The binder in this story covers a helix near the start of its target, along with the edge of a neighboring strand. This surface mixes greasy side chains with charged ones. The target is a peptidase S24/S26A/S26B/S26C domain-containing protein from Rikenellaceae, and the binder is a nanobody.

Target sequence: MKRTVPNRMLFAETRDQLLAGREVVVRVLGQSMLPFFRSGSRITLRPLREGDLRRGHVVLGETDNGHFVVHRILTVGDERVTLLGDGNTVGTETIPRERIYGIVDCGRLHLWLAERWMRLRPLRRYPLAILRRICRK

Starting nanobody: QVQLQESGGGLVQAGGSLRLSCAASGTTSSIVAMGWYRQAPGKERELVAGILRSGKTMYADSVKSRFTISRDNAKNTVYLQMNSLKPEDTAVYYCAAYLRTDPYTEYWGQGTQVTVSS

Folding the sequences together gives this model.
């Protein structure tokens, strides 16, 4: 039986592939990107291009302590980007821009819905509680 | 197919050392990363140390400076040198290897027990 891999080593390899200019398919693990990506979903990360670091985009980033996250950009500063998982109400990550390695292409409808979701941040705990129960194994 | 054979676990006094080995066989040319994970009773499995095909290494903060991962490419074997062992290091240690497929394919060893007594 194949086992789910803790994501740090795989994402370090993924980072290296993205920095080399290649797309990488990964699985979302856990519930931090509900409702838009369920645990086990396959997503395609591509290298960053100019203009990609914007509020609402979903990116792969590496924190200072070496943890990787695939989360949505909440704010973009001059040197740092703040991320928040769609399934979280607190617990942002603020990381240097140079530690953002890749992006998920999302359509305009997805980004519009994501903006509504971001604006409902304190209230989204209620639908998230329901979704976590439904998505339990 | 990749098969992983772990060895080197056992019982050791606090402050002691152990060296774990993980020999890979099969279609090993496709391996892009290998590493060691551990799982203590009642805890989630955690990365201890990893080595990428490029030679880059990574370590859990709790083992940095005490553990060293290395690779012998001729033998397709990865080693974990564990020094200054603490009772908190007691766990089953698993070797893992990863192949780049779509998505990644993972292979695991059977696990080897490491017990550190005070």
């Amino acid at each position: 039986m194949k086992r789910t891999v803790p994501n740090r080593m795989l994402f370090a390899e993924t980072r290296d592939q993205l920095l080399a200019g290649r797309e990488v398919v990964v699985r979302v693990l856990g519930q931090s990107m509900l409702p838009f990506f369920r645990s086990g979903s396959r997503i395609t990360l591509r290298p960053l291009r100019e203009g990609d670091l914007r509020r609402g985009h979903v990116v792969l980033g590496e924190t200072d302590n070496g943890h990787f996250v695939v989360h949505r950009i909440l704010t973009v500063g001059d040197e740092r980007v703040t991320l928040l998982g769609d399934g979280n109400t607190v617990g942002t990550e603020t990381i240097p821009r140079e530690r953002i390695y890749g992006i998920v292409d999302c359509g305009r409808l997805h980004l519009w819905l994501a903006e509504r979701w971001m604006r409902l941040r304190p209230l989204r705990r209620y639908p998230l509680a329901i979704l976590r129960r439904i998505c339990r194994k | 197919q990749v098969q992983l054979q772990e060895s080197g676990g056992g019982l050791v006094q606090a402050g002691g050392s152990l060296r774990l080995s993980c020999a890979a066989s099969g279609t090993t040319s496709s391996i892009v990363a290998m590493g060691w994970y551990r799982q203590a009773p009642g805890k989630e499995r955690e990365l201890v140390a990893g080595i990428l095909r490029s030679g880059k290494t990574m370590y859990a903060d709790s083992v940095k400076s005490r553990f060293t991962i290395s690779r012998d490419n001729a033998k397709n074997t990865v080693y974990l040198q564990m020094n200054s062992l603490k009772p908190e290091d007691t766990a089953v240690y698993y070797c893992a290897a990863y192949l780049r497929t779509d998505p990644y394919t993972e292979y695991w060893g059977q696990g080897t027990q490491v017990t550190v007594s005070s």

Every structure and every effect described here comes from a computed model of the complex, and none is measured. Residues are numbered sequentially along each chain, without an antibody numbering scheme.

At the outset, the nanobody's CDR1, CDR2 and CDR3 loops all meet the helix, around target Met9, Leu10 and Glu13, and CDR3 also reaches the strand at target Val24 and Val25. Each candidate makes its swaps in the nanobody and is compared with the best design so far.

## Candidate 1

Q: What happens with p.Tyr59Phe in CDR2 and p.Tyr104Leu in CDR3?

A: The pair is predicted to bind more tightly and is carried forward. Tyr104 lies against target Leu10 and Glu13 and hydrogen-bonds to Thr14. Leucine instead nestles against target Leu10 and Val24, forming a backbone-to-backbone hydrogen bond with Val25. Position 59 hardly meets the target either way, so the closer fit to the strand is the likelier cause, though neither swap is tested alone.

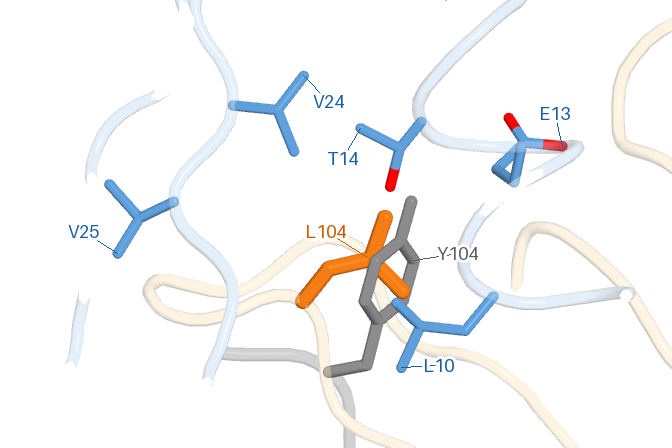
Close-up of p.Tyr104Leu, with the old side chain gray, the new one orange, and target Leu10, Glu13, Thr14, Val24 and Val25 blue. These views use one predicted model apiece and draw its polar contacts as dashes; the discussion ignores those that don't recur across predictions.

## Candidate 2

Q: How does p.Leu52Lys in CDR2 fare?

A: It scores far below the best design so far, with no reliable placement on the target. Leu52 rests on target Ala12, and a charged lysine probably suits that small nonpolar spot poorly, despite the acidic residues nearby.

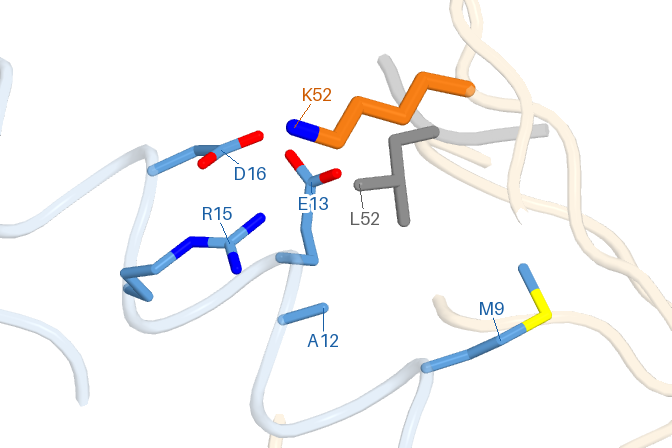
Overlay of p.Leu52Lys with target Ala12, Glu13, Arg15 and Asp16.

## Candidate 3

Q: What about p.Ala33Thr, p.Gly35Ser, p.Lys56Asn and p.Leu104Phe together?

A: The set is expected to hurt. Thr33 and Ser35 in CDR1 add contact with target Met9, but Asn56 gives up lysine's salt bridge to target Asp16. Phe104 keeps the greasy contacts while losing the backbone bond to target Val25. Either loss could outweigh the added packing.

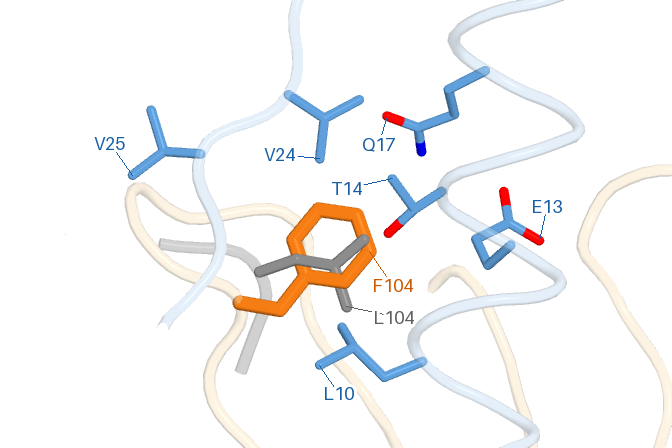
Close-up of p.Leu104Phe with target Leu10, Glu13, Val24 and Val25.

## Candidate 4

Q: What comes of p.Gly35Ser, p.Ile51Phe, p.Tyr98Phe and p.Leu104Ile?

A: This candidate scores far lower, and its position on the target is uncertain. Beforehand, Gly35 and Ile51 only graze target Met9, Tyr98 covers Met9 and Leu10, and Leu104 holds the strand. With no dependable new contacts to inspect, the cause stays open.

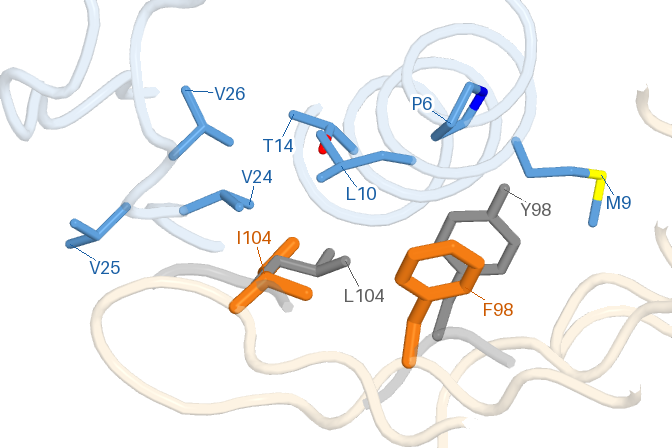
Close-up of p.Leu104Ile and p.Tyr98Phe with target Met9, Leu10, Val24 and Val25.

## Candidate 5

Q: What does p.Tyr98Ile do on its own?

A: It is predicted to bind more tightly and becomes the best design so far. This CDR3 position touches target Met9 and Leu10 both before and after, while nanobody Leu47 and Met58 lose contact with Met9. The contacts don't explain the gain, though a compact aliphatic side chain may fit this greasy patch more comfortably than a ring.

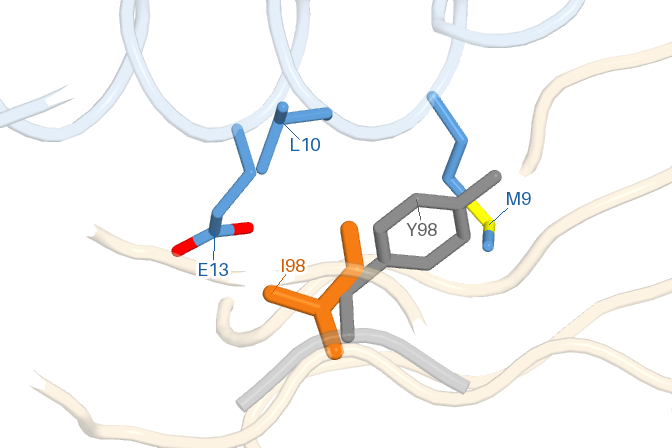
Close-up of p.Tyr98Ile with target Met9, Leu10 and Glu13.

## Candidate 6

Q: Where do p.Ile98Val and p.Asp102Ile, both in CDR3, lead?

A: The candidate scores about level and is not kept. Valine preserves the contacts with target Met9 and Leu10. Ile102 still leans on target Val25 but loses aspartate's salt bridge and backbone hydrogen bond to Arg42. Those links may be dispensable, or offset by gains such as a new hydrogen bond from nanobody Tyr37 to the backbone of target Arg8.

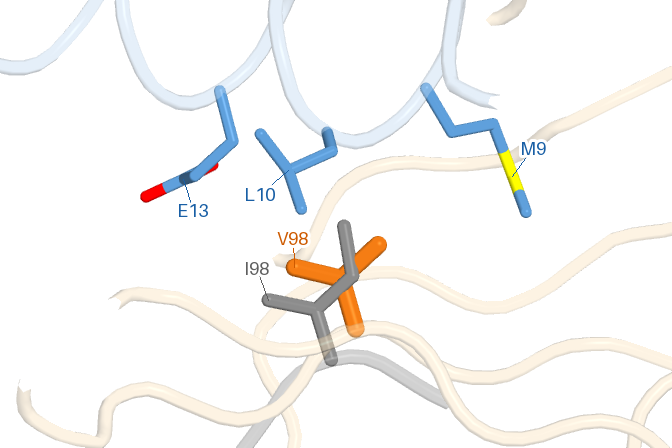
Close-up of p.Ile98Val with target Met9, Leu10 and Glu13.

## Candidate 7

Q: What is the effect of p.Leu104Ser?

A: Much weaker binding is predicted. The nanobody shifts to another pose, with Ser104 beside target Phe36 and Phe37. Serine is small and polar, so it presumably cannot replace leucine's hydrophobic hold on target Leu10 and Val24.

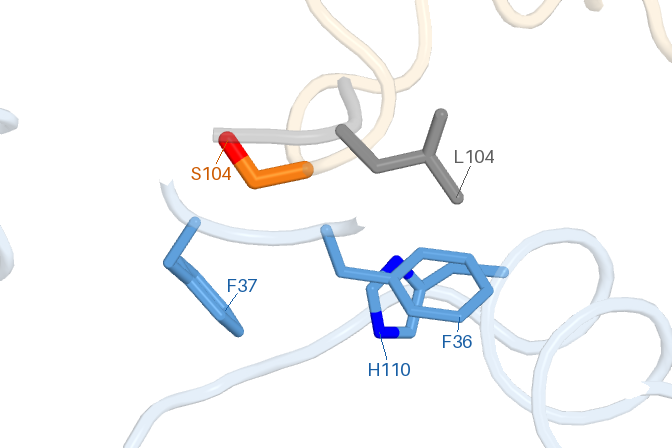
Overlay of p.Leu104Ser with target Phe36, Phe37 and His110.

## Candidate 8

Q: How do p.Met34Ile, p.Pro103Gly, p.Leu104Tyr and p.Glu106Asp work out?

A: Together they are expected to hurt badly. Gly103 loses proline's packing along target Val25, Val26 and Arg27. Tyr104 keeps target Leu10 but lets go of Val24 and the Val25 backbone. Positions 34 and 106 make only faint contact before and after, so CDR3 loosening from the strand is a plausible explanation.

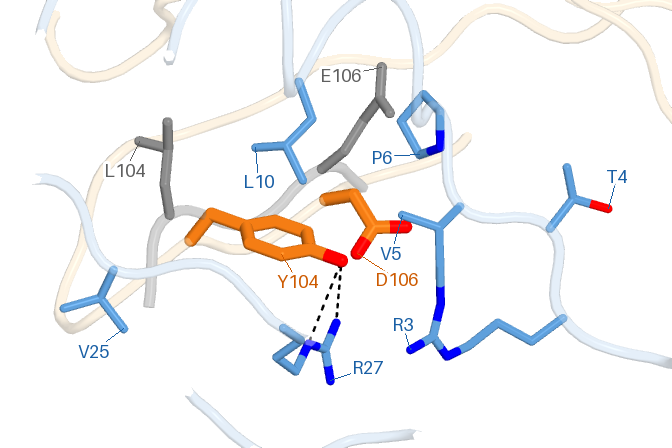
Close-up of p.Leu104Tyr and p.Glu106Asp with target Thr4, Leu10, Val25 and Arg27.

## Candidate 9

Q: What if p.Arg53Ser and p.Lys56Arg in CDR2 join p.Ile98Val and p.Asp102Ile?

A: The combination scores above the best design so far, and all four swaps are kept. Ser53 retains a backbone hydrogen bond to target Glu13, adds another bond to it, and removes a positive charge from beside target Arg22. Arg56 maintains the salt bridge to target Asp16. Val98 and Ile102 make the same contacts as in candidate 6, where they were neutral. That points toward the CDR2 swaps, without separating one from the other.

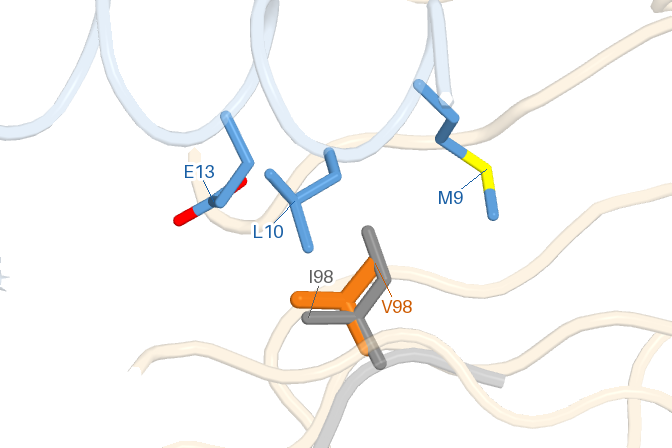
Close-up of p.Ile98Val with target Met9, Leu10 and Glu13.

## Candidate 10

Q: Does p.Met58Tyr in CDR2 change anything?

A: Predicted binding is essentially unchanged, so methionine stays. Tyrosine keeps the contact with target Arg8 and adds a hydrogen bond to it, but drops the contact with Ala12. The trade appears to be even.

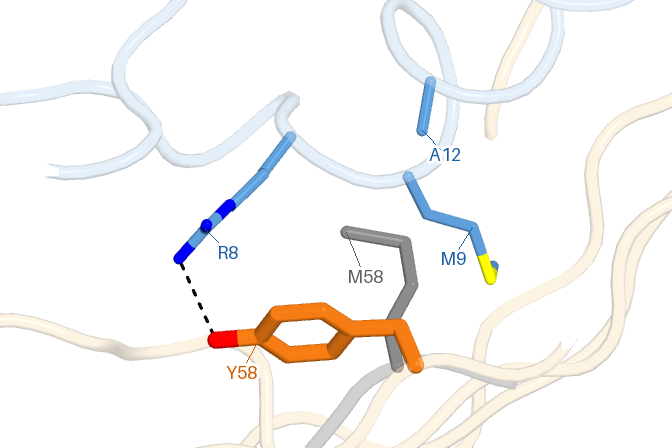
Close-up of p.Met58Tyr with target Arg8, Met9 and Ala12.

## Candidate 11

Q: What follows from p.Val32Asn, p.Gly35Ile, p.Ile102Thr and p.Glu106Trp?

A: The set scores far lower and yields no trustworthy pose. It makes two nonpolar contacts more polar: Val32 against target Glu13, and Ile102 against target Val25. It also adds bulk near target Met9 at position 35 and replaces Glu106, which now hydrogen-bonds to target Asn7. Any of these could contribute.

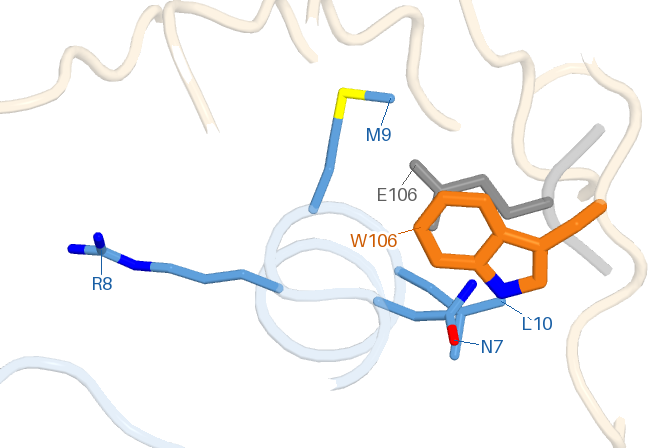
Overlay of p.Glu106Trp with target Asn7, Arg8, Met9 and Leu10.

## Candidate 12

Q: And p.Glu106Arg alone?

A: It is predicted to bind far more weakly, in a different pose. Glu106 bonds to target Asn7 and lies against Met9 and Leu10, whereas arginine merely brushes Val5, Asn7 and Leu10. A long, positive side chain may be unwelcome on a stretch that already carries target Arg3 and Arg8.

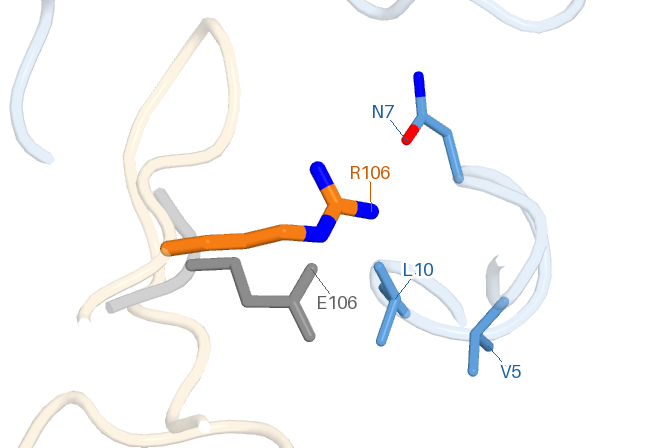
Overlay of p.Glu106Arg with target Val5, Asn7 and Leu10.

## Candidate 13

Q: How do p.Arg100Thr and p.Leu104Ile in CDR3 compare?

A: They score about the same and are left behind. Thr100 removes a like-charge pairing with target Arg22. Ile104 keeps target Val24 and the Val25 backbone bond while adding Leu10 and Val26. Isoleucine thus looks acceptable here, but extra contacts do not guarantee a predicted gain.

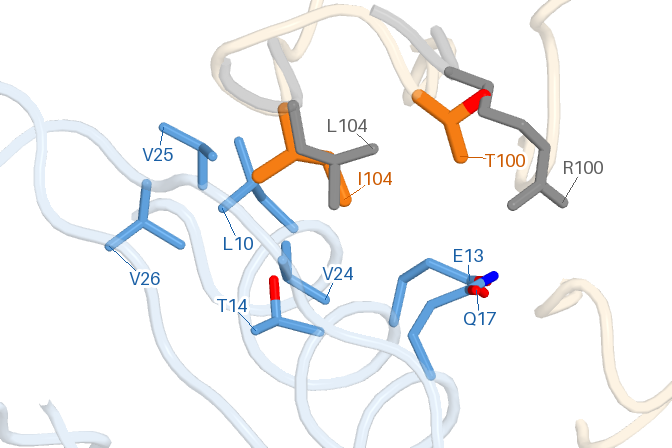
Close-up of p.Leu104Ile and p.Arg100Thr with target Leu10, Gln17, Val24, Val25 and Val26.

## Candidate 14

Q: What do p.Gly35Ala, p.Leu52Ile, p.Arg56Met and p.Arg100Gly bring?

A: A large loss of binding is predicted, with no convincing pose. Met56 cannot form arginine's salt bridge to target Asp16, and Ile52 reshapes the side chain resting on target Ala12 and Glu13. Ala35 adds bulk near target Met9, and Gly100 may loosen CDR3. The blame cannot be divided.

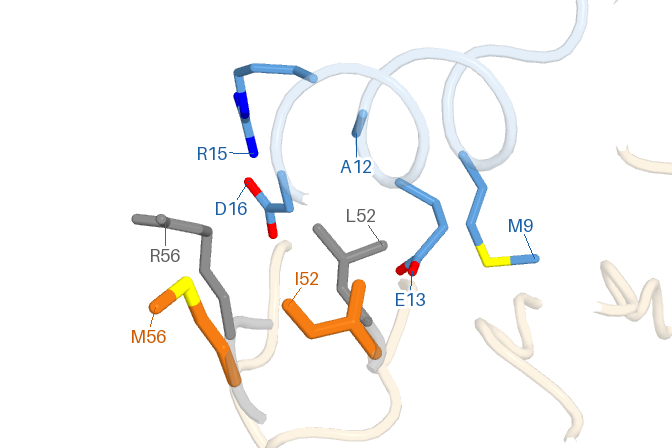
Overlay of p.Leu52Ile and p.Arg56Met with target Ala12, Glu13, Arg15 and Asp16.

## Candidate 15

Q: What happens with just p.Gly35Tyr?

A: It is expected to hurt greatly. Gly35 sits near target Met9, but with tyrosine the nanobody docks differently and the ring only skims target Arg3 and Leu10. Space is probably tight here: every candidate with a side chain at 35 scores lower, although only this one isolates the position.

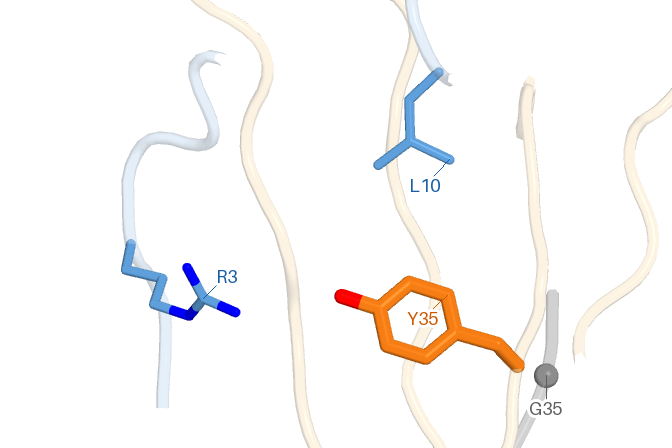
Overlay of p.Gly35Tyr with target Arg3 and Leu10.

## Candidate 16

Q: What about p.Val32Tyr, p.Ile102Pro, p.Pro103Gly and p.Leu104Tyr?

A: The candidate scores far lower, and the complex cannot be placed with confidence. The swaps put a ring where Val32 meets target Glu13 and rewrite the CDR3 stretch lying along target Val24 to Arg27. As in candidate 8, disturbing that stretch is a reasonable but unproven cause.

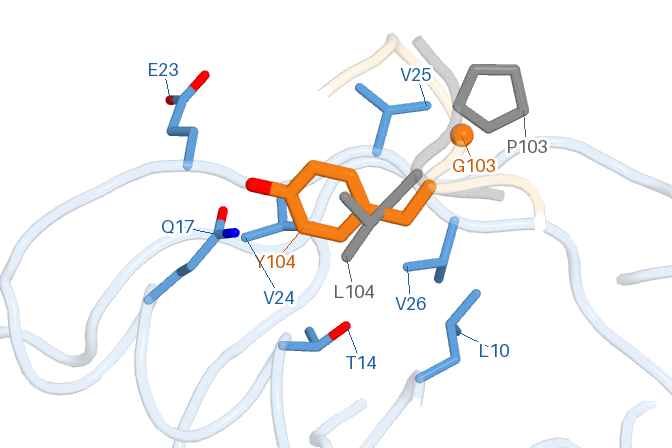
Overlay of p.Leu104Tyr and p.Pro103Gly with target Leu10, Val24, Val25 and Val26.

## Candidate 17

Q: How do p.Ala33Leu, p.Ser53Arg, p.Ser54Phe and p.Arg56Leu fare?

A: They are predicted to bind much more weakly, at another site. Ala33's contact with target Met9 disappears, as do the polar links from Ser53, Ser54 and Arg56 to target Glu13 and Asp16. Leu33, Phe54 and Leu56 instead find target Phe36, Leu131 and Trp117, respectively. Greasy side chains seem a poor match for the helix's acidic face.

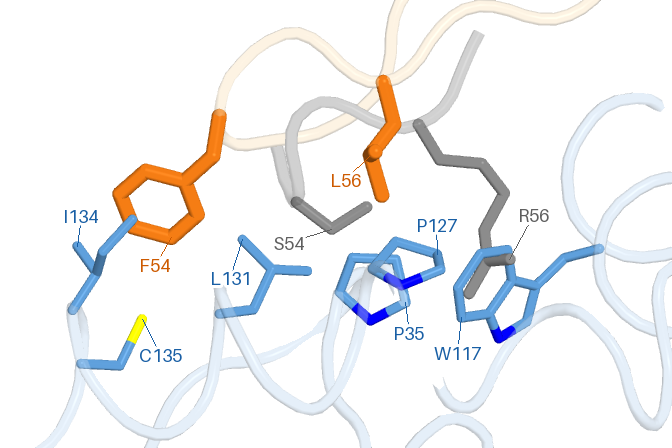
Overlay of p.Arg56Leu and p.Ser54Phe with target Pro35, Trp117, Leu131 and Cys135.

## What this target wants

Candidate 9 is the best design overall and scores far above the start, with a confidently modelled interface. It carries p.Arg53Ser, p.Lys56Arg, p.Tyr59Phe, p.Tyr98Val, p.Asp102Ile and p.Tyr104Leu.

Final nanobody: QVQLQESGGGLVQAGGSLRLSCAASGTTSSIVAMGWYRQAPGKERELVAGILSSGRTMFADSVKSRFTISRDNAKNTVYLQMNSLKPEDTAVYYCAAVLRTIPLTEYWGQGTQVTVSS

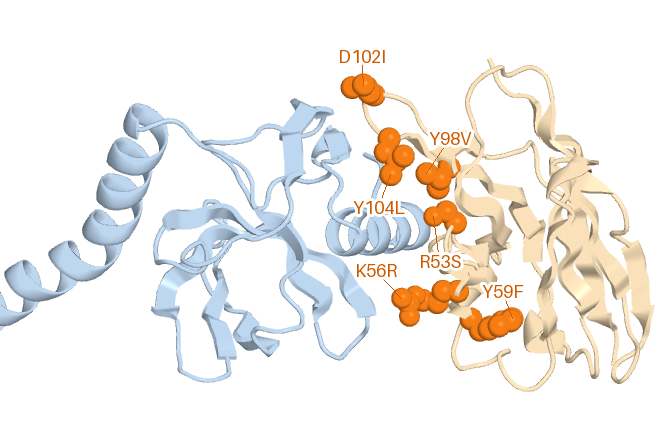
The whole final complex, with the target pale blue, the binder pale orange, and side chains that differ from the start as orange spheres.

Around target Met9 and Leu10, the predictions favor a compact aliphatic residue at nanobody position 98, glycine at 35, and Glu106 reaching target Asn7. Along the strand, they favor Pro103 followed by leucine or isoleucine at 104, packed against target Val24 and backbone-bonded to Val25.

On the rest of the helix, they favor Leu52 over target Ala12, serines at 53 and 54 to hydrogen-bond with target Glu13 and Asp16, and a positive residue at 56 for the Asp16 salt bridge, though the evidence for those three polar positions comes from grouped swaps. Positions 58 and 102 look more forgiving.

The clearest things to avoid, according to the predictions, are lysine at 52, arginine at 106, a bulky ring at 35 and a small polar side chain at 104.